Nanobody mutations and predicted binding to a DtxR family repressor

The target is a DtxR family iron (metal) dependent repressor from Eubacteriales.

Target sequence: MDNNTITPSLENYLKTIYLLHKADSSVRLIDIAERMSVSKPSANRAVAELSEKGFVEHEKFGPIRLTDQGIATAQKLLAKFDTIKRFLMNVLKLSEALAVSEACVLEHTIQDVTLNQMAALI

Starting nanobody, numbered sequentially along the chain: EVQLVESGGGLVQPGGSLRLSCAASGRTVNAYSMGWFRQAPGKGRELVASISWDGGSTYYPDSVEGRFTISRDNAKRMVYLQMNSLRAEDTAVYYCAALLSFGGGPGYRYWGQGTQVTVSS

Predicted structure:
């Protein structure tokens, strides 16, 4: 019943693919690997899993494209990440490095009510 | 590959203003959140402003809030730092940096060479 659940690592890949797509119409495995600081085989395995779960489409040797589900999910994840990061930096006065690290963890588990309260305090 | 080049530094009197520019290149550069850091002699680098990839979110530490404004123009691939009401403690080398925030570890991966800002009467 968890077909819509992906790992934190896969969520980060999905956000990355979305950002790269907004910056350029053609997303390549090398772009993902470089941005994620991982090997191309690791990026390829993540893309394949995202494709199997319906978030992206990747034809062999072709560009990676987001599905409507992929876009919607990435947008939600980016909004959650940004809200948490801004709360940790602006309200709790944490360093950016720590805020990014904590936001990456919290965004996968935080409930909407908590997130909304964080957003109200920014 | 992302490359960043700063300009606009110089000597300015206390209370004055200066606008720093960062020319960014690379096919994916518009996908990066961007920041301005400064480093005074004998001190570590300090974040003074950051801006999200689309310009929708900004951050400033208390030491510069209300005086510094970061902006970006993705069509021109430029990031700016407007610095107003400058003080002697703002004297530093200022760096533009691109944030690598997902999966590969936190922090800024790409850095410019820096531009000197000196606030002195």
């Amino acid at each position: 019943m968890d077909n819509n659940t992906i790992t934190p690592s896969l969520e980060n890949y999905l956000k990355t693919i979305y950002l790269l797509h907004k910056a350029d119409s053609s997303v390549r495995l090398i772009d993902i690997a470089e941005r994620m600081s991982v090997s191309k085989p690791s990026a390829n395995r993540a893309v394949a899993e995202l494709s199997e779960k319906g978030f992206v489409e990747h034809e062999k040797f072709g560009p990676i494209r987001l599905t409507d589900q992929g876009i919607a999910t990435a947008q939600k994840l980016l909004a959650k990440f940004d809200t948490i990061k801004r709360f940790l930096m602006n309200v709790l006065k944490l360093s950016e490095a720590l805020a990014v690290s904590e936001a990456c963890v919290l965004e996968h588990t935080i409930q909407d009510v908590t997130l909304n309260q964080m957003a109200a305090l920014i | 590959e992302v490359q960043l080049v700063e300009s606009g530094g110089g000597l300015v009197q206390p209370g004055g203003s200066l606008r720093l520019s960062c020319a960014a290149s690379g096919r994916t550069v518009n996908a990066y959140s961007m920041g301005w850091f400064r480093q005074a002699p004998g001190k570590g680098r300090e974040l003074v402003a950051s801006i999200s990839w689309d310009g929708g979110s900004t951050y400033y530490p208390d030491s510069v809030e209300g005086r510094f404004t970061i902006s970006r123009d993705n069509a021109k691939r430029m990031v700016y730092l407007q610095m107003n009401s400058l003080r002697a403690e703002d004297t530093a080398v200022y760096y533009c940096a691109a944030l690598l925030s997902f999966g590969g570890g936190p922090g800024y991966r790409y850095w410019g060479q820096g531009t000197q800002v000196t606030v002195s009467s």

All structures and binding outcomes here are computed predictions, not measurements.

1. Does placing tyrosine at both Ala31 and Gly104 of the starting binder leave binding intact? No, it impairs predicted binding. In the parent, Ala31 of CDR1 rests against target Leu19 and Leu20, and its backbone hydrogen-bonds to target Arg35. Gly104 of CDR3 shares a backbone hydrogen bond with target Met36. The mutant has no reliable modeled pose, so crowding by the larger rings is only a possibility.

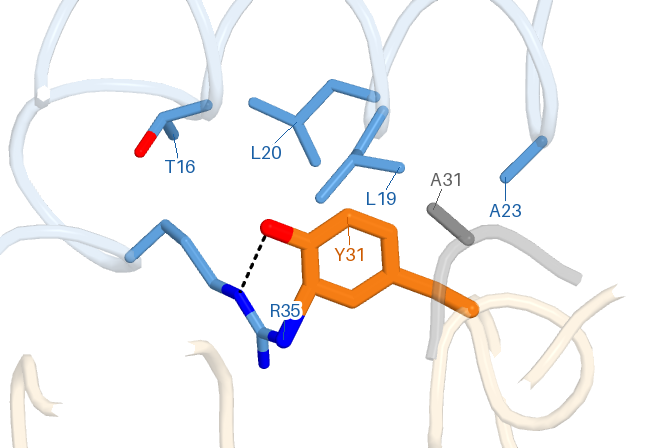
Tyrosine in place of Ala31 near target Leu19, Leu20 and Arg35, with the old side chain gray, the new one orange and target residues blue. In every panel, a dashed line is a polar contact in that particular model; the description keeps to bonds found in a majority of the models.

2. What happens to affinity when the binder receives glutamine in place of Arg27 and phenylalanine in place of Tyr32? Predicted affinity falls. In the parent's CDR1, Arg27 forms salt bridges with target Asp24 and Asp31, while Tyr32 lies against target Arg35. Neutral glutamine cannot keep those bridges, which may matter, but the mutant cannot be placed confidently and neither mutation is tested alone.

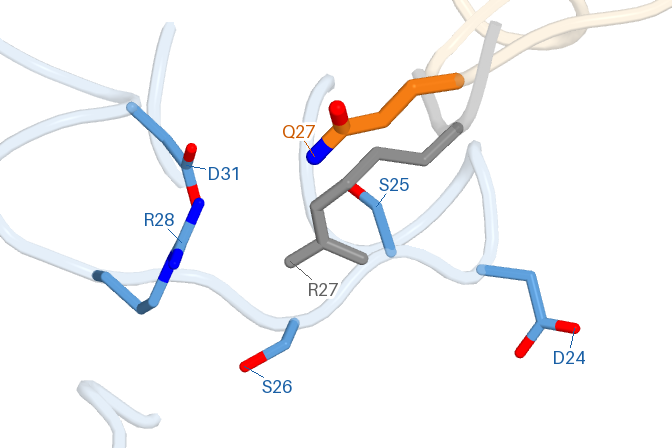
Glutamine in place of Arg27, with target Asp24, Arg28 and Asp31.

3. Do leucines in place of Arg27 and Tyr110 damage binding? They do; modeled binding suffers. Leucine can reproduce neither the salt bridges of Arg27 nor the hydrogen bond from Tyr110, in CDR3, to target Glu34. Hydrocarbon side chains plausibly suit these acidic partners poorly, though no dependable pose emerges to confirm it.

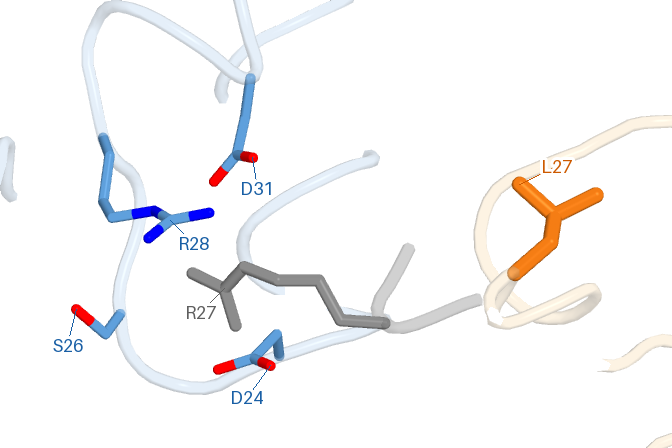
Leucine in place of Arg27, overlaid on the parent's pose, with target Asp24, Arg28 and Asp31.

4. Will glutamate in place of Gly104 and lysine in place of Tyr108, both in CDR3, let the binder engage the target more strongly? Yes, far more strongly by prediction, and this design becomes the parent. The old hydrogen bonds to target Met36 and Glu96 disappear. Glu104 only grazes target Arg35, Met36 and Ser37, and Lys108 grazes that same serine. Elsewhere, binder Arg109 gains a salt bridge with target Glu96, binder Ser101 a hydrogen bond to target Arg35, and binder Phe102 contact with target Thr16, while binder Leu100 and Tyr110 lose contacts. The benefit may therefore come from a resettled loop, and neither mutation can claim it alone.

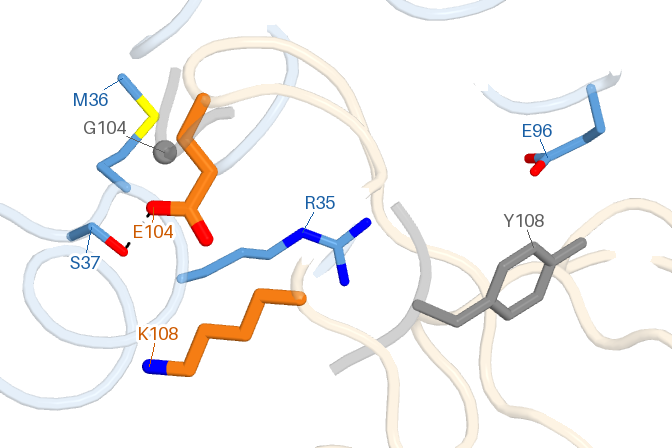
Glutamate in place of Gly104 and lysine in place of Tyr108, with target Arg35, Met36, Ser37 and Glu96.

5. Do isoleucine in place of Leu99 and leucine in place of Ser101 leave binding intact? No, this CDR3 pair impairs predicted binding. Ile99 keeps the contact with target Glu96. Leu101 trades serine's hydrogen bond to target Arg35 for packing against target Phe81 and Val100, and binder Phe102 leaves target Thr16. The added packing, here and elsewhere, apparently fails to repay those losses.

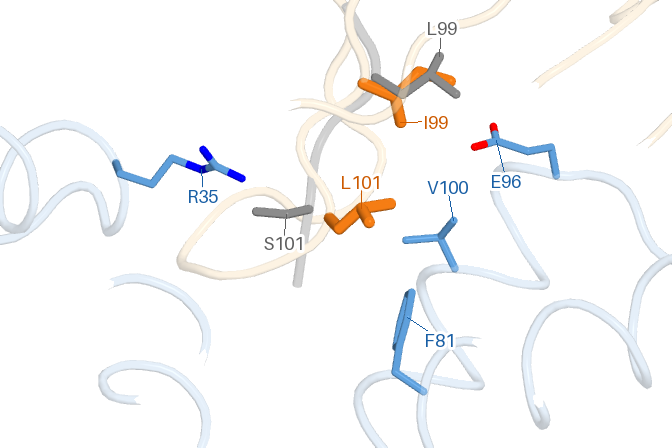
Leucine in place of Ser101 and isoleucine in place of Leu99, with target Arg35, Phe81, Glu96 and Val100.

6. What happens to affinity with aspartate in place of Ser57 and leucine in place of Pro106? Computed affinity falls. In CDR2, Asp57 exchanges serine's hydrogen bond to target Asp82 for a salt bridge with target Arg86. In CDR3, where proline has no steady contact, Leu106 meets target Met36 and hydrogen-bonds through its backbone to target Ser37. Binder Trp53 loses touch with target Tyr18, but the contacts do not clearly explain the decline.

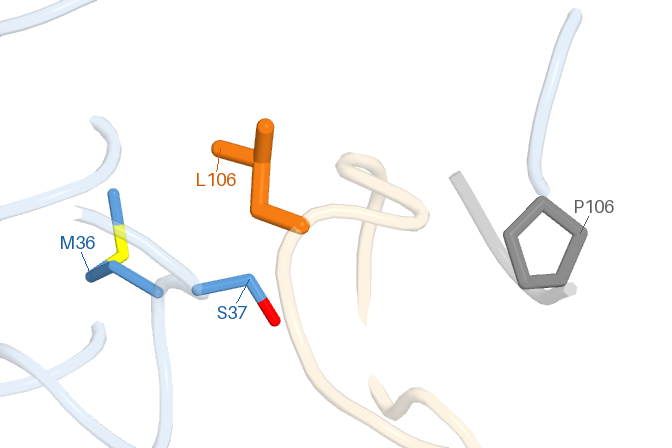
Leucine in place of Pro106, with the parent overlaid on the new pose, beside target Met36 and Ser37.

7. Do valine in place of Tyr32 and leucine in place of Trp53 damage binding? They do; predicted binding suffers greatly. Tyr32 only brushes target Arg35 in this parent, but Trp53 of CDR2 spreads across target Tyr18, Leu19 and Lys22. Leucine probably cannot cover the same surface as that broad ring, although the mutant's pose is uncertain and valine may share the blame.

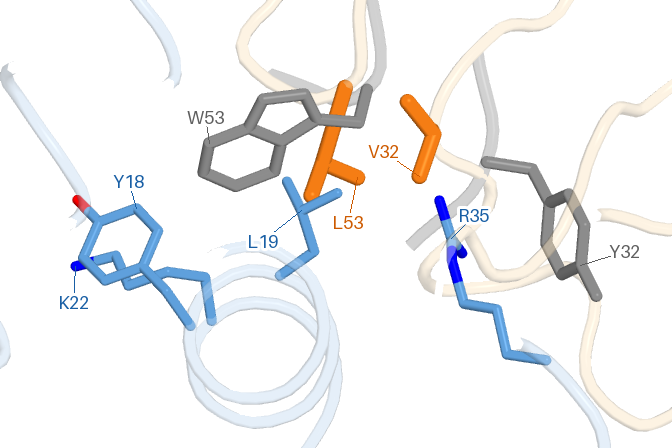
Leucine in place of Trp53 and valine in place of Tyr32, overlaid on the parent's pose, with target Tyr18, Leu19, Lys22 and Arg35.

8. Will aspartate in place of Ser57 and isoleucine in place of Phe102 let the binder engage more strongly? No, it is expected to engage far less strongly. Phe102 nestles among target Lys15, Thr16, Leu19, Leu78 and Phe81, whereas isoleucine scarcely reaches Lys15 and Phe81. Asp57 now puts a negative charge beside target Asp82, formerly a hydrogen-bond partner. The salt bridges from binder Arg27 to target Asp24 and binder Arg109 to target Glu96 also vanish. Lost packing and repulsion may both contribute.

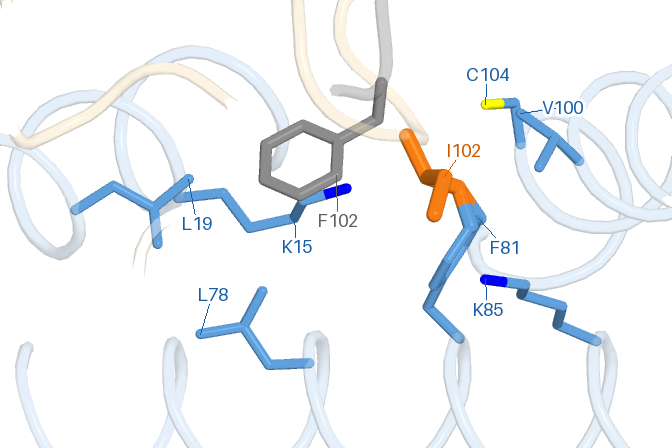
Isoleucine in place of Phe102, with target Lys15, Leu19, Leu78 and Phe81.

9. Do valine in place of Ser33 and histidine in place of Ser101 leave binding intact? No, they severely impair modeled binding. Ser33 of CDR1 has no steady partner, and valine just skims target Lys85. His101 gives up the hydrogen bond to target Arg35 and leans on target Leu19 and Phe81. Together with trial 5, this suggests that position 101 prefers a small residue, though neither trial isolates it.

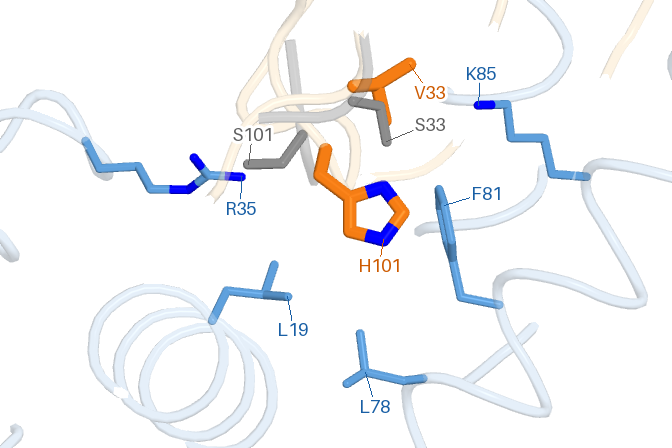
Histidine in place of Ser101 and valine in place of Ser33, with target Leu19, Arg35, Phe81 and Lys85.

10. What happens to affinity when histidines are introduced in place of Thr28 and Ser57? Predicted affinity rises, and both join Glu104 and Lys108 in the new parent. His28 of CDR1 touches target Leu20 and Asp31, as threonine does. His57 keeps a hydrogen bond to target Asp82, adds one to target Arg86 and lies against both. Binder Ser101 gains contact with target Leu19, while binder Arg27 and Ala31 shed some contacts, including the bridge to target Asp24. Histidine can both donate and accept hydrogen bonds, which may suit the oppositely charged partners of position 57, but His28 could also contribute.

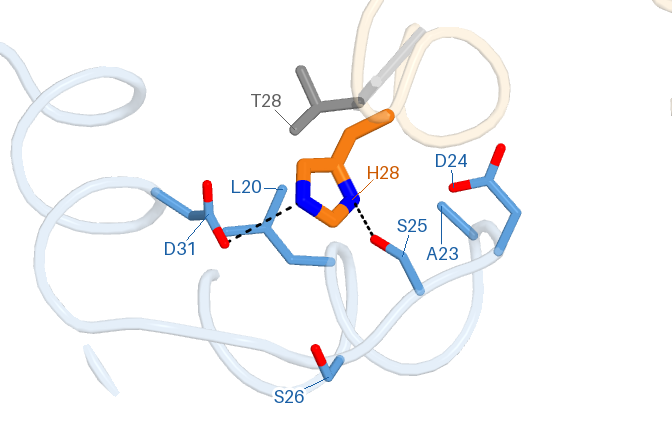
Histidine in place of Thr28, with target Leu20, Asp24 and Asp31.

11. Do threonine in place of Ser33 and tyrosine in place of Lys108 damage binding? They do; computed binding suffers badly. Neither original residue holds a steady contact in this parent. Thr33 grazes target Lys85 and Glu96, and the restored Tyr108 regains its hydrogen bond to that glutamate. Other contacts appear too, but binder Trp53, Ser101 and Glu104 lose their packing against target Tyr18, Leu19 and Arg35, respectively. The new contacts may come at the cost of a better overall fit.

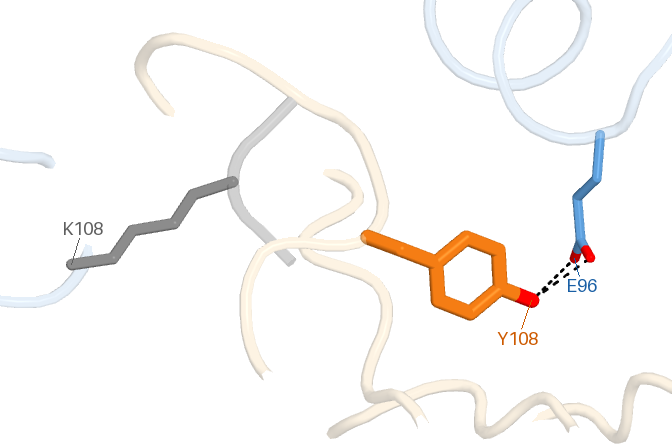
Tyrosine in place of Lys108, with the parent overlaid on the new pose, beside target Glu96.

12. Will threonine in place of Ser50 and tyrosine in place of Lys108 let the binder engage more strongly? No, far less strongly by prediction. Neither Ser50, in CDR2, nor Lys108 steadily touches the target, and the mutant has no trustworthy pose, so contacts offer no explanation. Tyr108 is shared with trial 11, making it a suspect without proving it responsible.

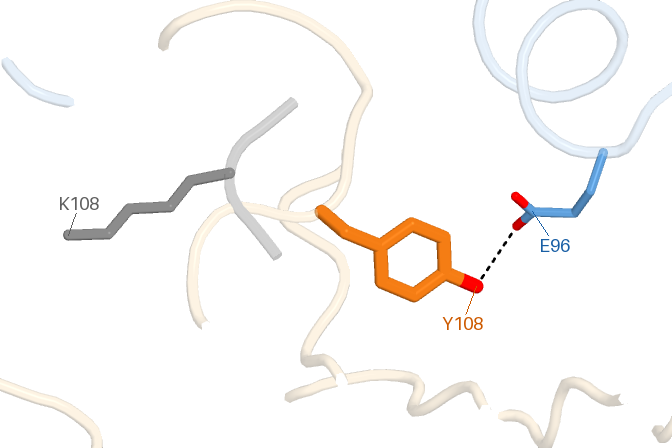
Tyrosine in place of Lys108, with target Glu96.

13. Do asparagine in place of Ala31 and serine in place of Gly105 leave binding intact? No, they sharply impair predicted binding. Ala31 sits against target Leu19 with its backbone bonded to target Arg35, while Gly105 of CDR3 lightly touches target Arg35 and Met36. The mutant's placement is unresolved. As in trial 1, enlarging small loop residues may crowd the interface or alter the backbone.

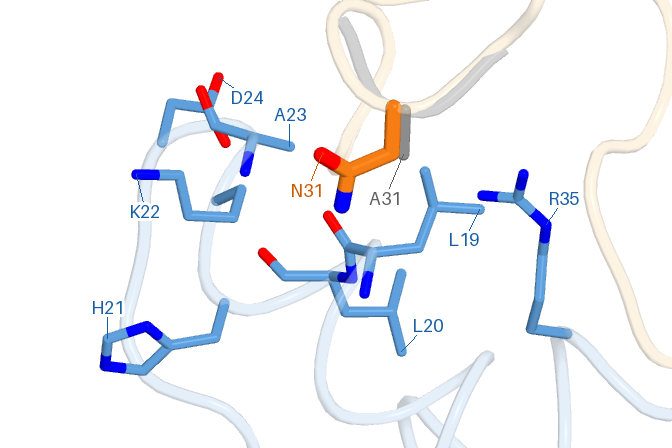
Asparagine in place of Ala31, overlaid on the parent's pose, with target Leu19, Leu20 and Arg35.

14. What happens to affinity with tyrosine in place of Ala31 and methionine in place of Phe102? Modeled affinity falls steeply. Both parent residues touch target Leu19, and Phe102 also reaches target Leu78 and Phe81. Tyrosine may be too bulky and flexible methionine a poor substitute for a flat ring. That fits earlier trials at both positions, but there is no reliable pose to check it against.

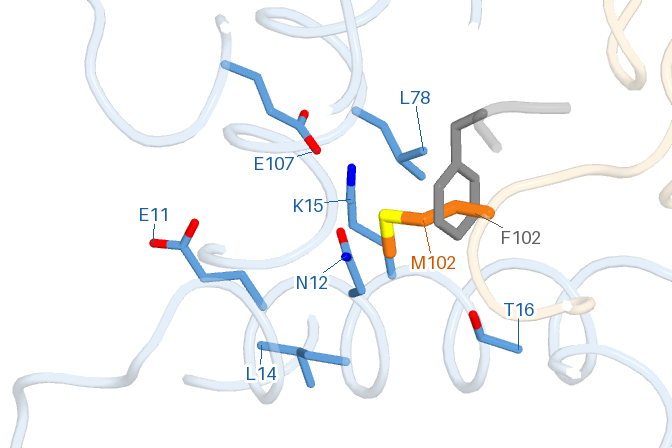
Methionine in place of Phe102, overlaid on the parent's pose, with target Lys15, Thr16 and Leu78.

15. Do glutamate in place of Tyr59 and glycine in place of Leu99 damage binding? They do; predicted binding suffers heavily. Tyr59 of CDR2 rests on target Met89 and Asn90, while Leu99 hardly reaches target Glu96. A charged group may suit the methionine surface poorly, and glycine may loosen CDR3. Both ideas remain tentative because the mutant cannot be positioned with confidence.

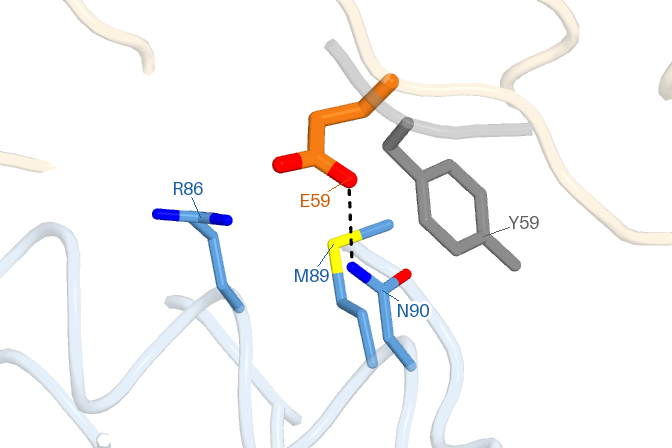
Glutamate in place of Tyr59, with target Arg86, Met89 and Asn90.

16. Will glycine in place of Tyr32 and proline in place of Gly105 let the binder engage more strongly? No, it is predicted to engage far less strongly. Gly32 abandons tyrosine's packing against target Arg35, while Pro105 turns a glancing contact with that arginine into a backbone hydrogen bond. Despite other gains, binder Ala31 loses its bond to the same arginine, and binder Ser101 and Phe102 leave target Leu19 and Phe81, respectively. Altered backbone flexibility may pull the loops off this hydrophobic patch.

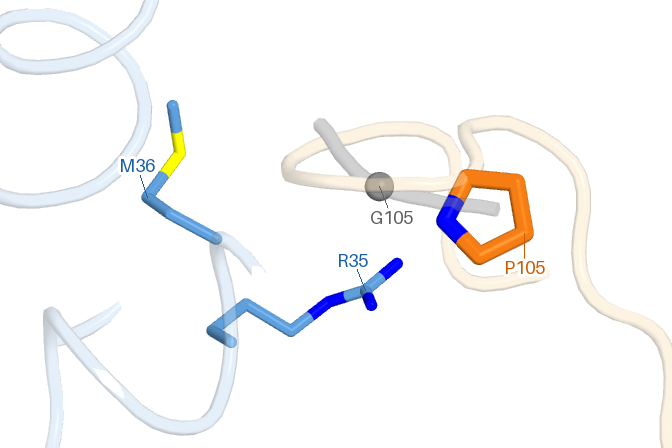
Proline in place of Gly105, with target Arg35 and Met36.

The best design overall comes from trial 10 and carries His28, His57, Glu104 and Lys108. Its predicted binding is far better than that of the starting nanobody, and its interface is modeled with moderate confidence.

Final sequence: EVQLVESGGGLVQPGGSLRLSCAASGRHVNAYSMGWFRQAPGKGRELVASISWDGGHTYYPDSVEGRFTISRDNAKRMVYLQMNSLRAEDTAVYYCAALLSFGEGPGKRYWGQGTQVTVSS

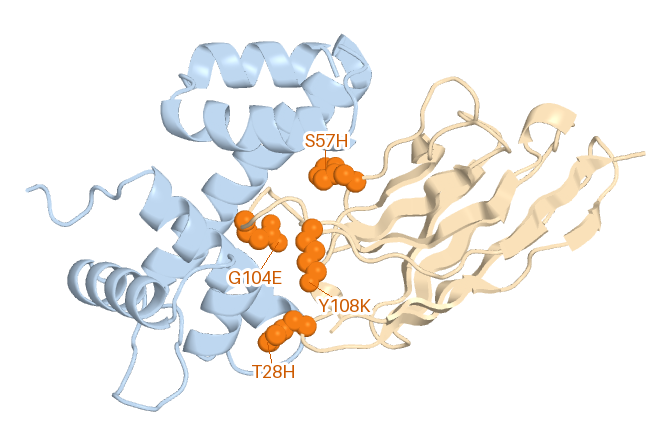
The whole final complex, with the target pale blue, the binder pale orange and side chains that differ from the start as orange spheres.

The predictions favor a binder that lays aromatic side chains on the target's helices: Phe102 against the target patch around Leu19, Leu78 and Phe81, Trp53 across target Tyr18, Leu19 and Lys22, Tyr59 on target Met89, and Tyr32 on target Arg35. Complementary charges surround them, with binder Arg27, Asp62, Glu104 and Arg109 pairing with target Asp31, Lys93, Arg35 and Glu96, respectively, in the final model. The favored mutations come as pairs: Glu104 with Lys108, and His28 with His57, the latter hydrogen-bonding to target Asp82 and Arg86.

Because every trial pairs its mutations, preferences at single positions remain inferences. The predictions favor keeping binder positions 31, 33, 101 and 105 small. They disfavor replacing the interface aromatics, removing the charge of Arg27, and putting aspartate at binder position 57 or tyrosine at 108, even where the substitution brings a new contact.